Researcher: The target is a YdhG-like domain-containing protein from Pseudooceanicola.

Target sequence: MRSEATHIDDYLAELSAEQRDIVASLRHLVHAHLPQGWDETMNWGMISYDIPLEKSGKTYNGKPLMFAAIGAQKHHVGLYLCGLYCKADRKAAFEAAYTASGRKLDMGKSCLRIRHKDQIDPDSIAQALSAVTVEEFIEASRR

Starting nanobody, numbered sequentially along the chain: EVQLVESGGGVVQPGGSLRLSCVASRITISSKWMAWYRQTPGNQRDWLATIDPSGRTFYADSVKGRFTVSRDNAKNTVYLQMNSLRPEDTALYYCRDLKYDYWGQGTLVTVSS

The predicted pose of the binder on its target:
Amino acid sequence: MRSEATHIDDYLAELSAEQRDIVASLRHLVHAHLPQGWDETMNWGMISYDIPLEKSGKTYNGKPLMFAAIGAQKHHVGLYLCGLYCKADRKAAFEAAYTASGRKLDMGKSCLRIRHKDQIDPDSIAQALSAVTVEEFIEASRR
Amino acid sequence: EVQLVESGGGVVQPGGSLRLSCVASRITISSKWMAWYRQTPGNQRDWLATIDPSGRTFYADSVKGRFTVSRDNAKNTVYLQMNSLRPEDTALYYCRDLKYDYWGQGTLVTVSS
Repeated sequence: MRSEATHIDDYLAELSAEQRDIVASLRHLVHAHLPQGWDETMNWGMISYDIPLEKSGKTYNGKPLMFAAIGAQKHHVGLYLCGLYCKADRKAAFEAAYTASGRKLDMGKSCLRIRHKDQIDPDSIAQALSAVTVEEFIEASRR
Repeated sequence: EVQLVESGGGVVQPGGSLRLSCVASRITISSKWMAWYRQTPGNQRDWLATIDPSGRTFYADSVKGRFTVSRDNAKNTVYLQMNSLRPEDTALYYCRDLKYDYWGQGTLVTVSS
């Protein structure tokens, strides 16, 4: 079921200790590596990293573009790396780097799935988060 | 404009300790993700430690157990307590607000006998 939390601290309080630890680690990577131009907020039942409309201009649905997101699910925590879908070679490079790290890669349709903290490969995730700038992401969204 | 001023660097012997300070102006650090980095000549800045708004801390493996990041919200100051210092810790140390690309001028730490 989708969370109804409107503040991140309330969302974190809903999570198990293990999920909270994974979410905290992924939040740190987003804050450290996602190119600036976003606001961290609750959206879509997840922690969402949204580009404000004043920066992007009008969007398809009138809502801020989601640049990244972190969402806890029943069996995993998902990290949505929206910049990877701007360029096909970026996703393939991410998957190769993650596999080369020796950690198990678990990609869903639209997100990296993390079940345990030791599955986090910080270097590969940092590369994926920094793959495109906010400006590049906005331009890609207009095609 | 935002300023971050690092201080507390100096020369210490191996095994010694230093406490670095980062005083912020024009921002309130209690709501920020604040981090420490270091840089040796010819290299990129290496991340060392982060403290988030809730007080959760994160450390690079190279300093875990030896360095402690903390903050004093009343003084708008972030600290890095460095213990068991080694010659390879010799570097210019910077603090940073992770939301923005603001860097201070750094404070030099030299670990030598």

Modeller: Every structure and every effect on binding discussed here is computed, not measured.

Researcher: What does p.Phe58Tyr/p.Lys99Ser do to the binder?

Modeller: Predicted affinity falls sharply, so the starting design remains the running best. Originally, Phe58 in CDR2 rests against target Ala24 and His28, while Lys99 in CDR3 hydrogen-bonds to target Gln36 and the backbone of Trp38. The mutant cannot be placed reliably, and neither mutation can be blamed alone.

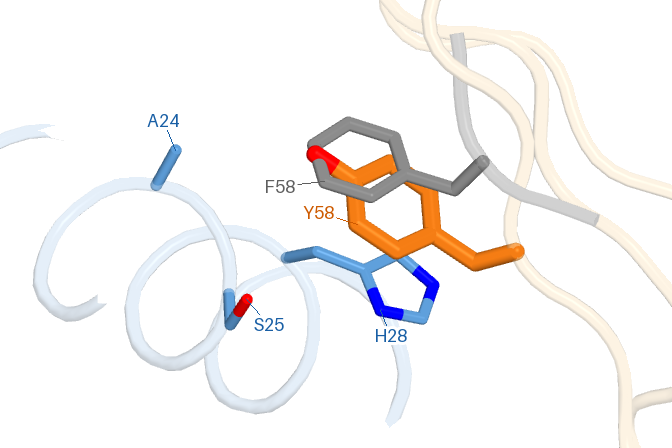
The p.Phe58Tyr site with target Ala24, Ser25 and His28, showing the old side chain in gray, the new one in orange and target residues in blue. Here and below, any dashes link polar atoms that lie close in one sampled model; the text counts only contacts that most of the models share.

Researcher: What about p.Arg56Leu, in CDR2?

Modeller: Predicted binding is stronger, and this becomes the running best. Arg56 forms a salt bridge with target Asp21 and leans on Ala24, whereas leucine only grazes Ala24. The salt bridge appears dispensable, though the contacts don't explain the gain.

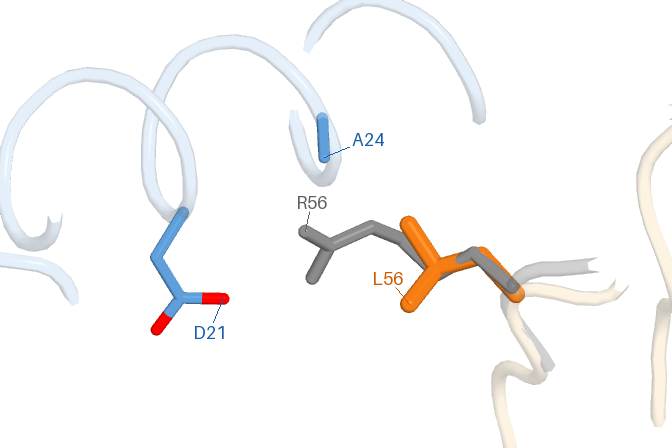
The p.Arg56Leu site beside target Asp21 and Ala24.

Researcher: With Leu56 kept, how does p.Phe58Leu fare?

Modeller: It scores far below the running best. Leucine retains target Ala24 and His28 and adds Ser25. Elsewhere, binder Asp52 gains a salt bridge with target Arg27, but binder Thr50 loses its packing against target His28, and binder Lys64 approaches target Lys117. The lost packing and neighbouring positive charges may outweigh the gains.

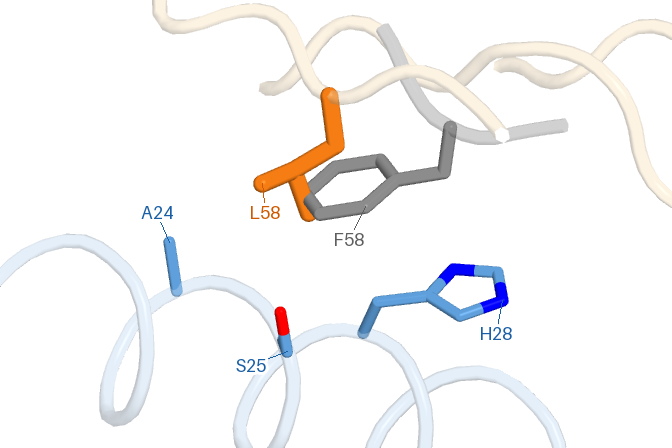
The p.Phe58Leu mutation with target Ala24, Ser25 and His28.

Researcher: And p.Phe58His?

Modeller: Predicted binding is much weaker, with no dependable model of the complex. Histidine keeps a ring but is more polar, which may suit the patch at target Ala24 and His28 poorly. Phe58 stays.

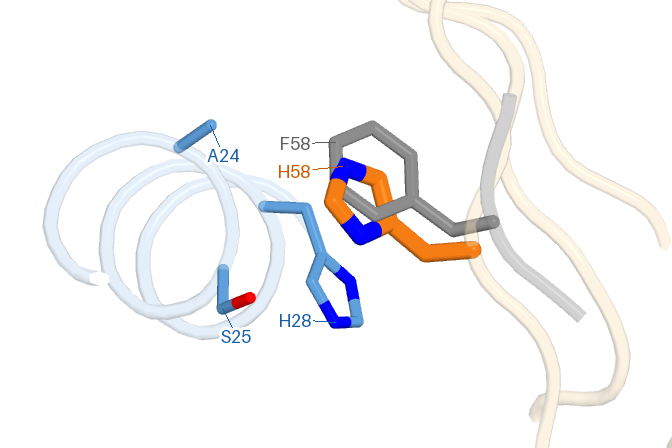
A view of p.Phe58His near target Ala24, Ser25 and His28.

Researcher: What happens with p.Leu56Ala/p.Phe58Trp?

Modeller: The mutant underperforms badly in silico and is dropped. Alanine gives up leucine's light touch on target Ala24, while tryptophan meets Ala24 and His28 just as phenylalanine does. The larger ring finds no new partner, but its effect can't be separated from that of Ala56.

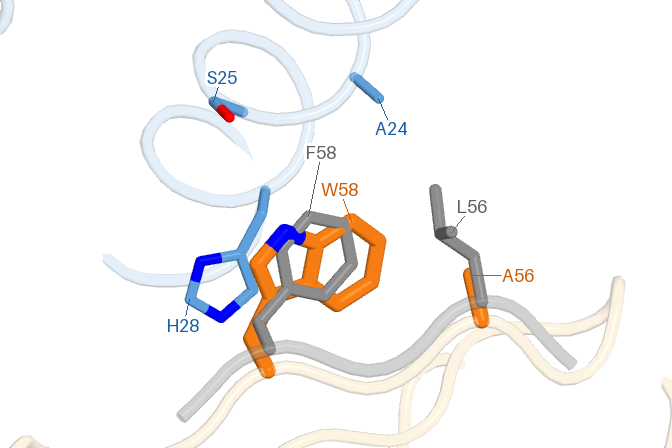
The p.Leu56Ala/p.Phe58Trp pair with target Ala24, Ser25 and His28.

Researcher: How about p.Trp33Ala/p.Lys99Glu?

Modeller: Predicted affinity drops steeply, and neither mutation is kept. Trp33 in CDR1 lies against target Arg27, His28 and His31, a stretch of helix that alanine is probably too small to cover. Glutamate also reverses the binder's charge near target Gln36 and Trp38. Either could matter, and there is no trustworthy pose to inspect.

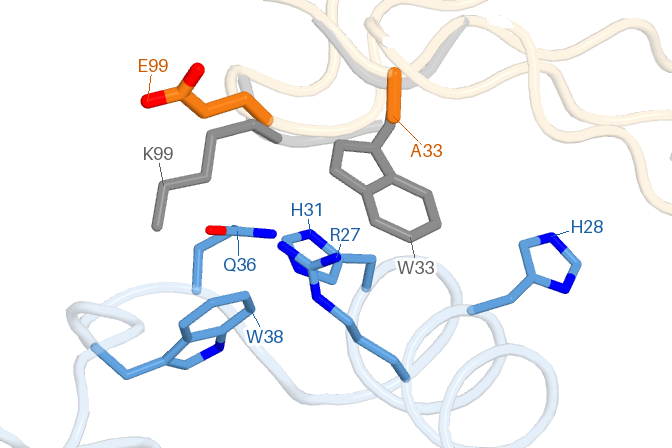
The p.Trp33Ala/p.Lys99Glu mutant overlaid on the earlier pose, with target Arg27, His28, His31, Gln36 and Trp38.

Researcher: What comes of p.Ser54Asn/p.Leu56Tyr, both in CDR2?

Modeller: Predicted affinity rises, making this the running best. Ser54 has no stable partner, but asparagine's longer amide side chain hydrogen-bonds to target Asp9 and Arg27. Tyr56 sits more fully against target Ala24 than leucine does. Binder Phe58 also picks up target Ser25, while binder Lys99 loses its backbone hydrogen bond to target Gln36. Both mutations plausibly contribute, but neither is isolated.

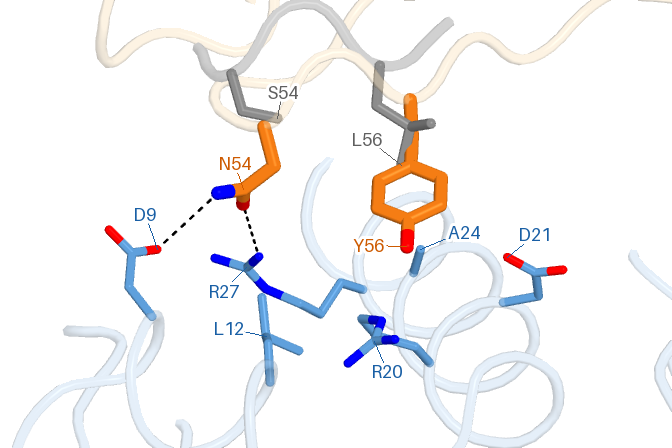
The p.Ser54Asn/p.Leu56Tyr pair among target Asp9, Arg20, Asp21, Ala24 and Arg27.

Researcher: From there, what does p.Tyr56Gln do?

Modeller: It is inferior by the score, so Tyr56 stays. Glutamine only brushes target Asp21 and Ala24. Binder Asn54 loses its bond to target Arg27, and binder Phe58 leaves target Ser25. Binder Leu98 and Lys99 regain contact with target His31 and Gln36, respectively, which apparently doesn't compensate.

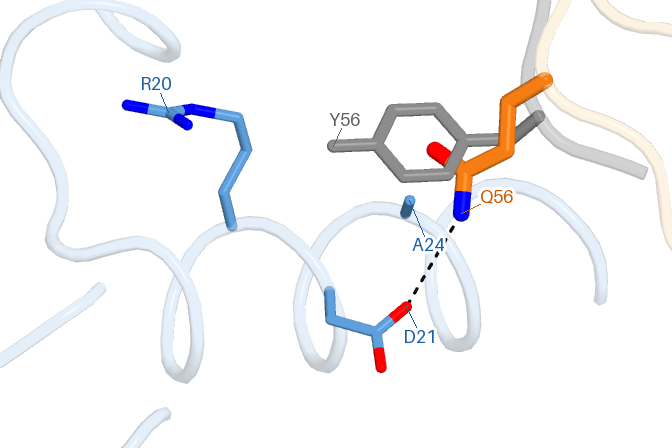
The p.Tyr56Gln site with target Arg20, Asp21 and Ala24.

Researcher: And p.Tyr56Phe?

Modeller: It scores about level with the running best, which is retained. Phenylalanine keeps the contact with target Ala24 and adds Arg20, suggesting that tyrosine's hydroxyl contributes little.

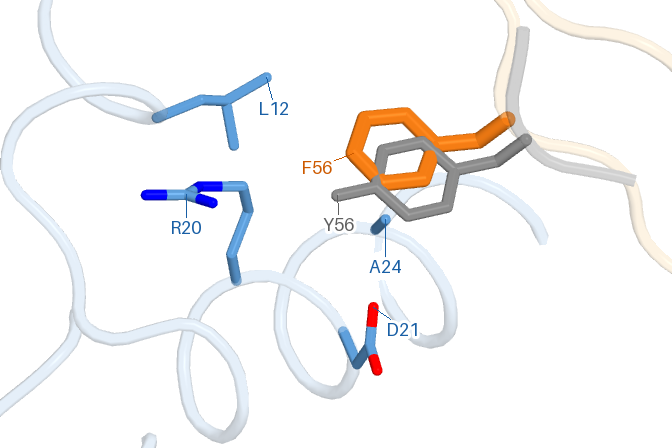
A view of p.Tyr56Phe beside target Leu12, Arg20, Asp21 and Ala24.

Researcher: What about p.Tyr56Asn?

Modeller: Predicted affinity is essentially unchanged, and tyrosine is again carried forward. Asparagine scarcely reaches target Ala24, so close packing by a ring seems optional here. Its own contacts don't explain why it fares better than glutamine.

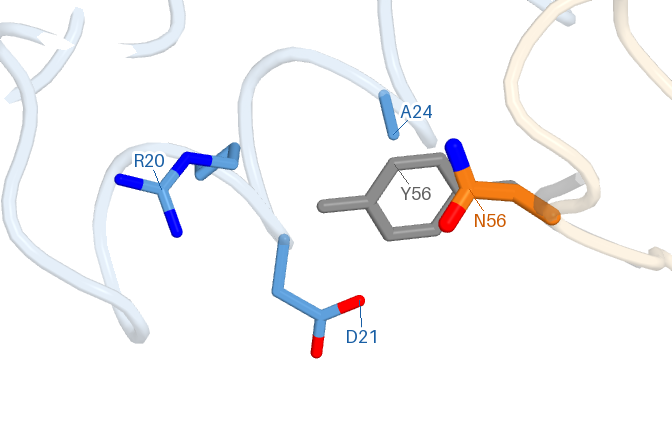
The p.Tyr56Asn mutation near target Arg20, Asp21 and Ala24.

Researcher: How does p.Trp33Met/p.Phe58Leu compare?

Modeller: It outperforms the running best in silico and replaces it. The binder shifts on the target. Where Trp33 meets target Arg27 and His31, Met33 meets His28 and His31. Leu58 keeps phenylalanine's contacts with target Ser25 and His28 but trades Ala24 for the hydrophobic Leu29.

In the binder's framework, Trp47 moves from target His28 to Leu29 and Ala32, and binder Tyr37 gains a hydrogen bond to that alanine's backbone. Binder Thr50 and Asn54 lose their hydrogen bonds to target His28 and Arg27, respectively.

Since p.Phe58Leu scores so poorly in the earlier background, context seems decisive. Flexible methionine may allow a fit that suits leucine, although binder positions 54 and 56 also differ between those mutants.

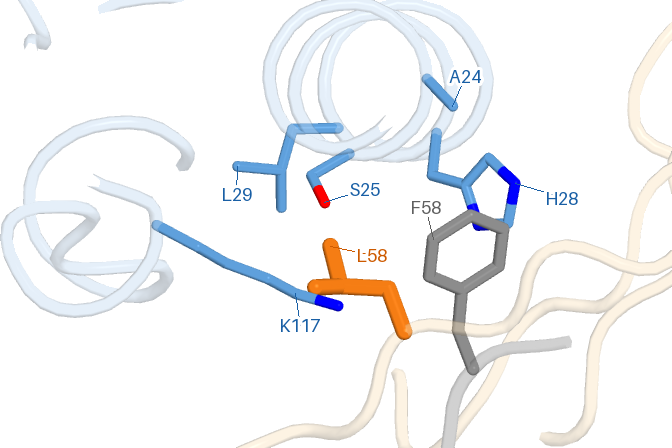
The p.Phe58Leu site with target Ala24, Ser25, His28, Leu29 and Lys117.

Researcher: With Met33 and Leu58 in place, what does p.Asp52Thr do?

Modeller: Predicted binding is far weaker, so Asp52 stays. This CDR2 aspartate lies against target His28 and hydrogen-bonds to it, whereas threonine merely skims Arg27. The pose moves again: binder Trp47 returns to target His28 and binder Thr50 regains its bond there, but the framework contacts with target Leu29 and Ala32 disappear. The carboxylate's bond to histidine may hold the favored arrangement together.

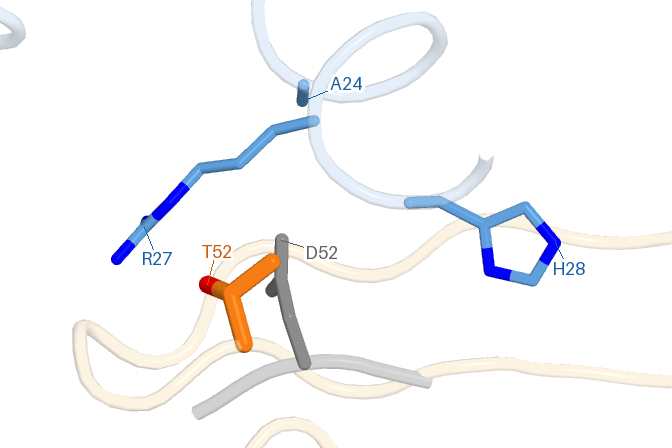
The p.Asp52Thr site beside target Ala24, Arg27 and His28.

Researcher: What happens with p.Thr50Arg/p.Leu58Phe?

Modeller: It is far inferior by the score and is set aside, with no convincing placement. Thr50 in CDR2 sits against target His28, where a long, charged arginine may not fit. Restoring phenylalanine could also disturb the contact that Leu58 makes with target Leu29.

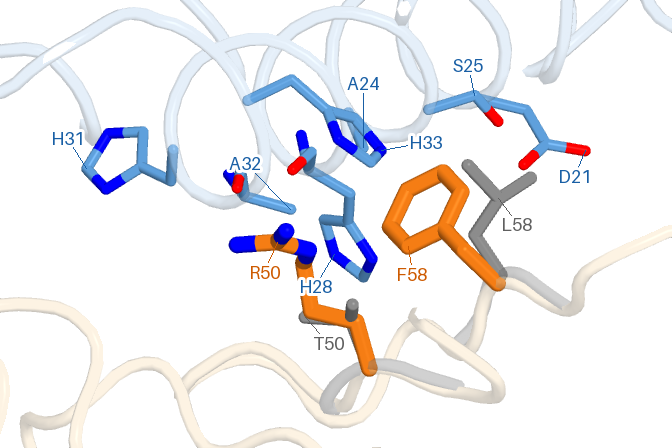
The p.Thr50Arg/p.Leu58Phe mutant overlaid on the earlier pose, with target residues including Ser25, His28, His31 and Ala32.

Researcher: And p.Leu58Tyr alone?

Modeller: Predicted affinity falls a long way, so Leu58 remains. The mutant's contacts are uncertain, but a bulky ring with a polar tip may be a poor replacement for leucine against target Ser25, His28 and Leu29.

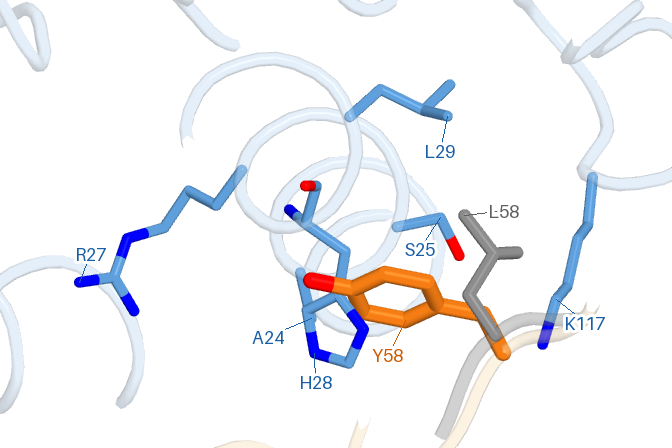
The p.Leu58Tyr mutant superimposed on the earlier pose, near target Ser25, His28 and Leu29.

Researcher: How does p.Tyr56Lys/p.Leu98Phe fare?

Modeller: It scores far below the running best and is dropped. Before mutation, Tyr56 covers target Arg20, Asp21 and Ala24. Binder Leu98, in CDR3, nestles against target His31 and Ala32 and makes a backbone hydrogen bond to Gln36. Lysine might be repelled by that arginine, or phenylalanine might crowd the helix, but no reliable pose emerges to tell which.

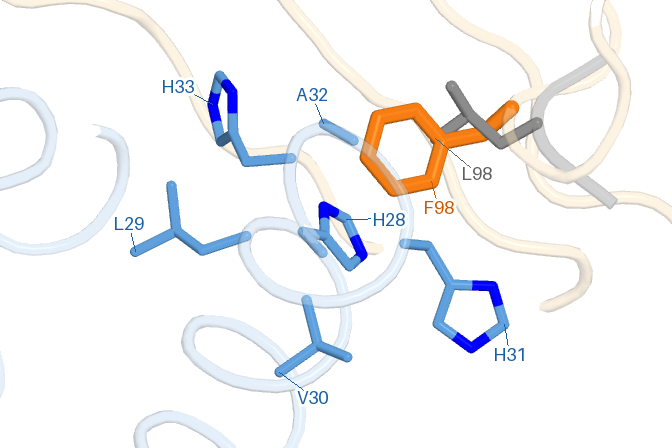
The p.Leu98Phe mutation overlaid on the earlier pose, with target His28, His31, Ala32 and His33.

Researcher: What about p.Leu58Gln/p.Leu98His?

Modeller: Predicted binding is much weaker, and the running best stands. Both leucines become polar, which probably sacrifices hydrophobic contact around target Leu29 and Ala32. The new contacts are unresolved, as is each mutation's share of the loss.

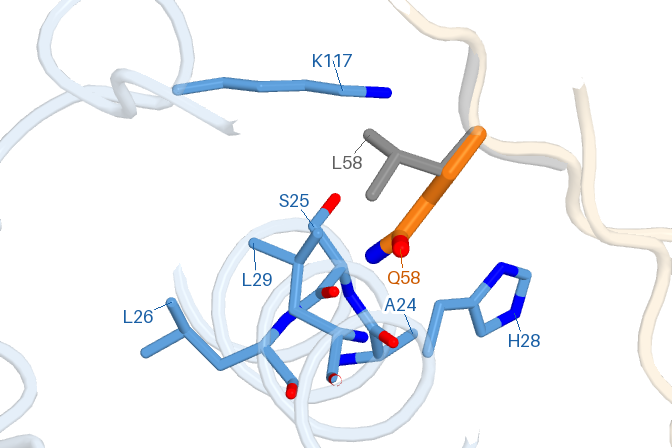
The p.Leu58Gln mutation superimposed on the earlier pose, near target Ser25, His28 and Leu29.

Researcher: Which design is best overall?

Modeller: The one carrying p.Trp33Met/p.Ser54Asn/p.Arg56Tyr/p.Phe58Leu, which scores far above the start and has a confidently predicted interface.

Its sequence: EVQLVESGGGVVQPGGSLRLSCVASRITISSKMMAWYRQTPGNQRDWLATIDPNGYTLYADSVKGRFTVSRDNAKNTVYLQMNSLRPEDTALYYCRDLKYDYWGQGTLVTVSS

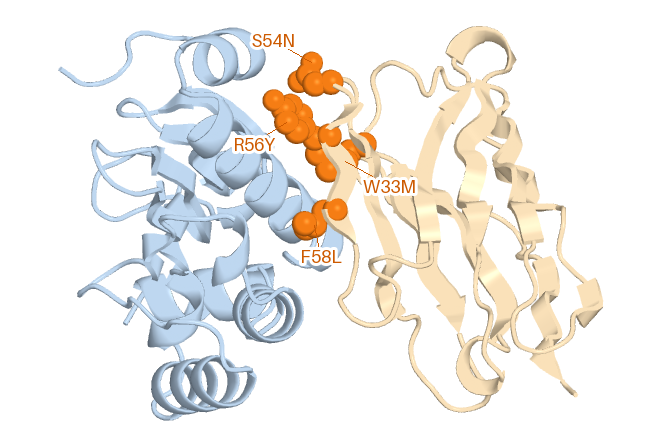
The whole final complex, with the target in pale blue, the binder in pale orange and side chains that differ from the start as orange spheres.

Researcher: What does this target want from a binder?

Modeller: The predictions favor close packing around the target's helical stretch from Ala24 to His33, centered on His28. On the binder, that means flexible, nonpolar Met33 together with Leu58, compact Thr50, and Asp52 as a hydrogen-bond partner for that histidine. Binder Leu98 and Trp47 add hydrophobic cover around target Ala32, whose backbone bonds to binder Tyr37. Support for Thr50 and Leu98 comes only from contacts and double mutants, and for the framework residues from contacts alone.

Binder position 56 is more tolerant, at least before the pose shifts: tyrosine, phenylalanine and asparagine score alike, with glutamine below them. Asn54 is retained, though its own benefit is unproven.

In the best design's setting, the predictions argue against threonine at 52 and tyrosine at 58. More tentatively, they disfavor other polar residues at 58, alanine at 33, arginine at 50 and rings at 98. They also favor judging side chains together, since leucine at 58 appears in both a very low-scoring mutant and the best one.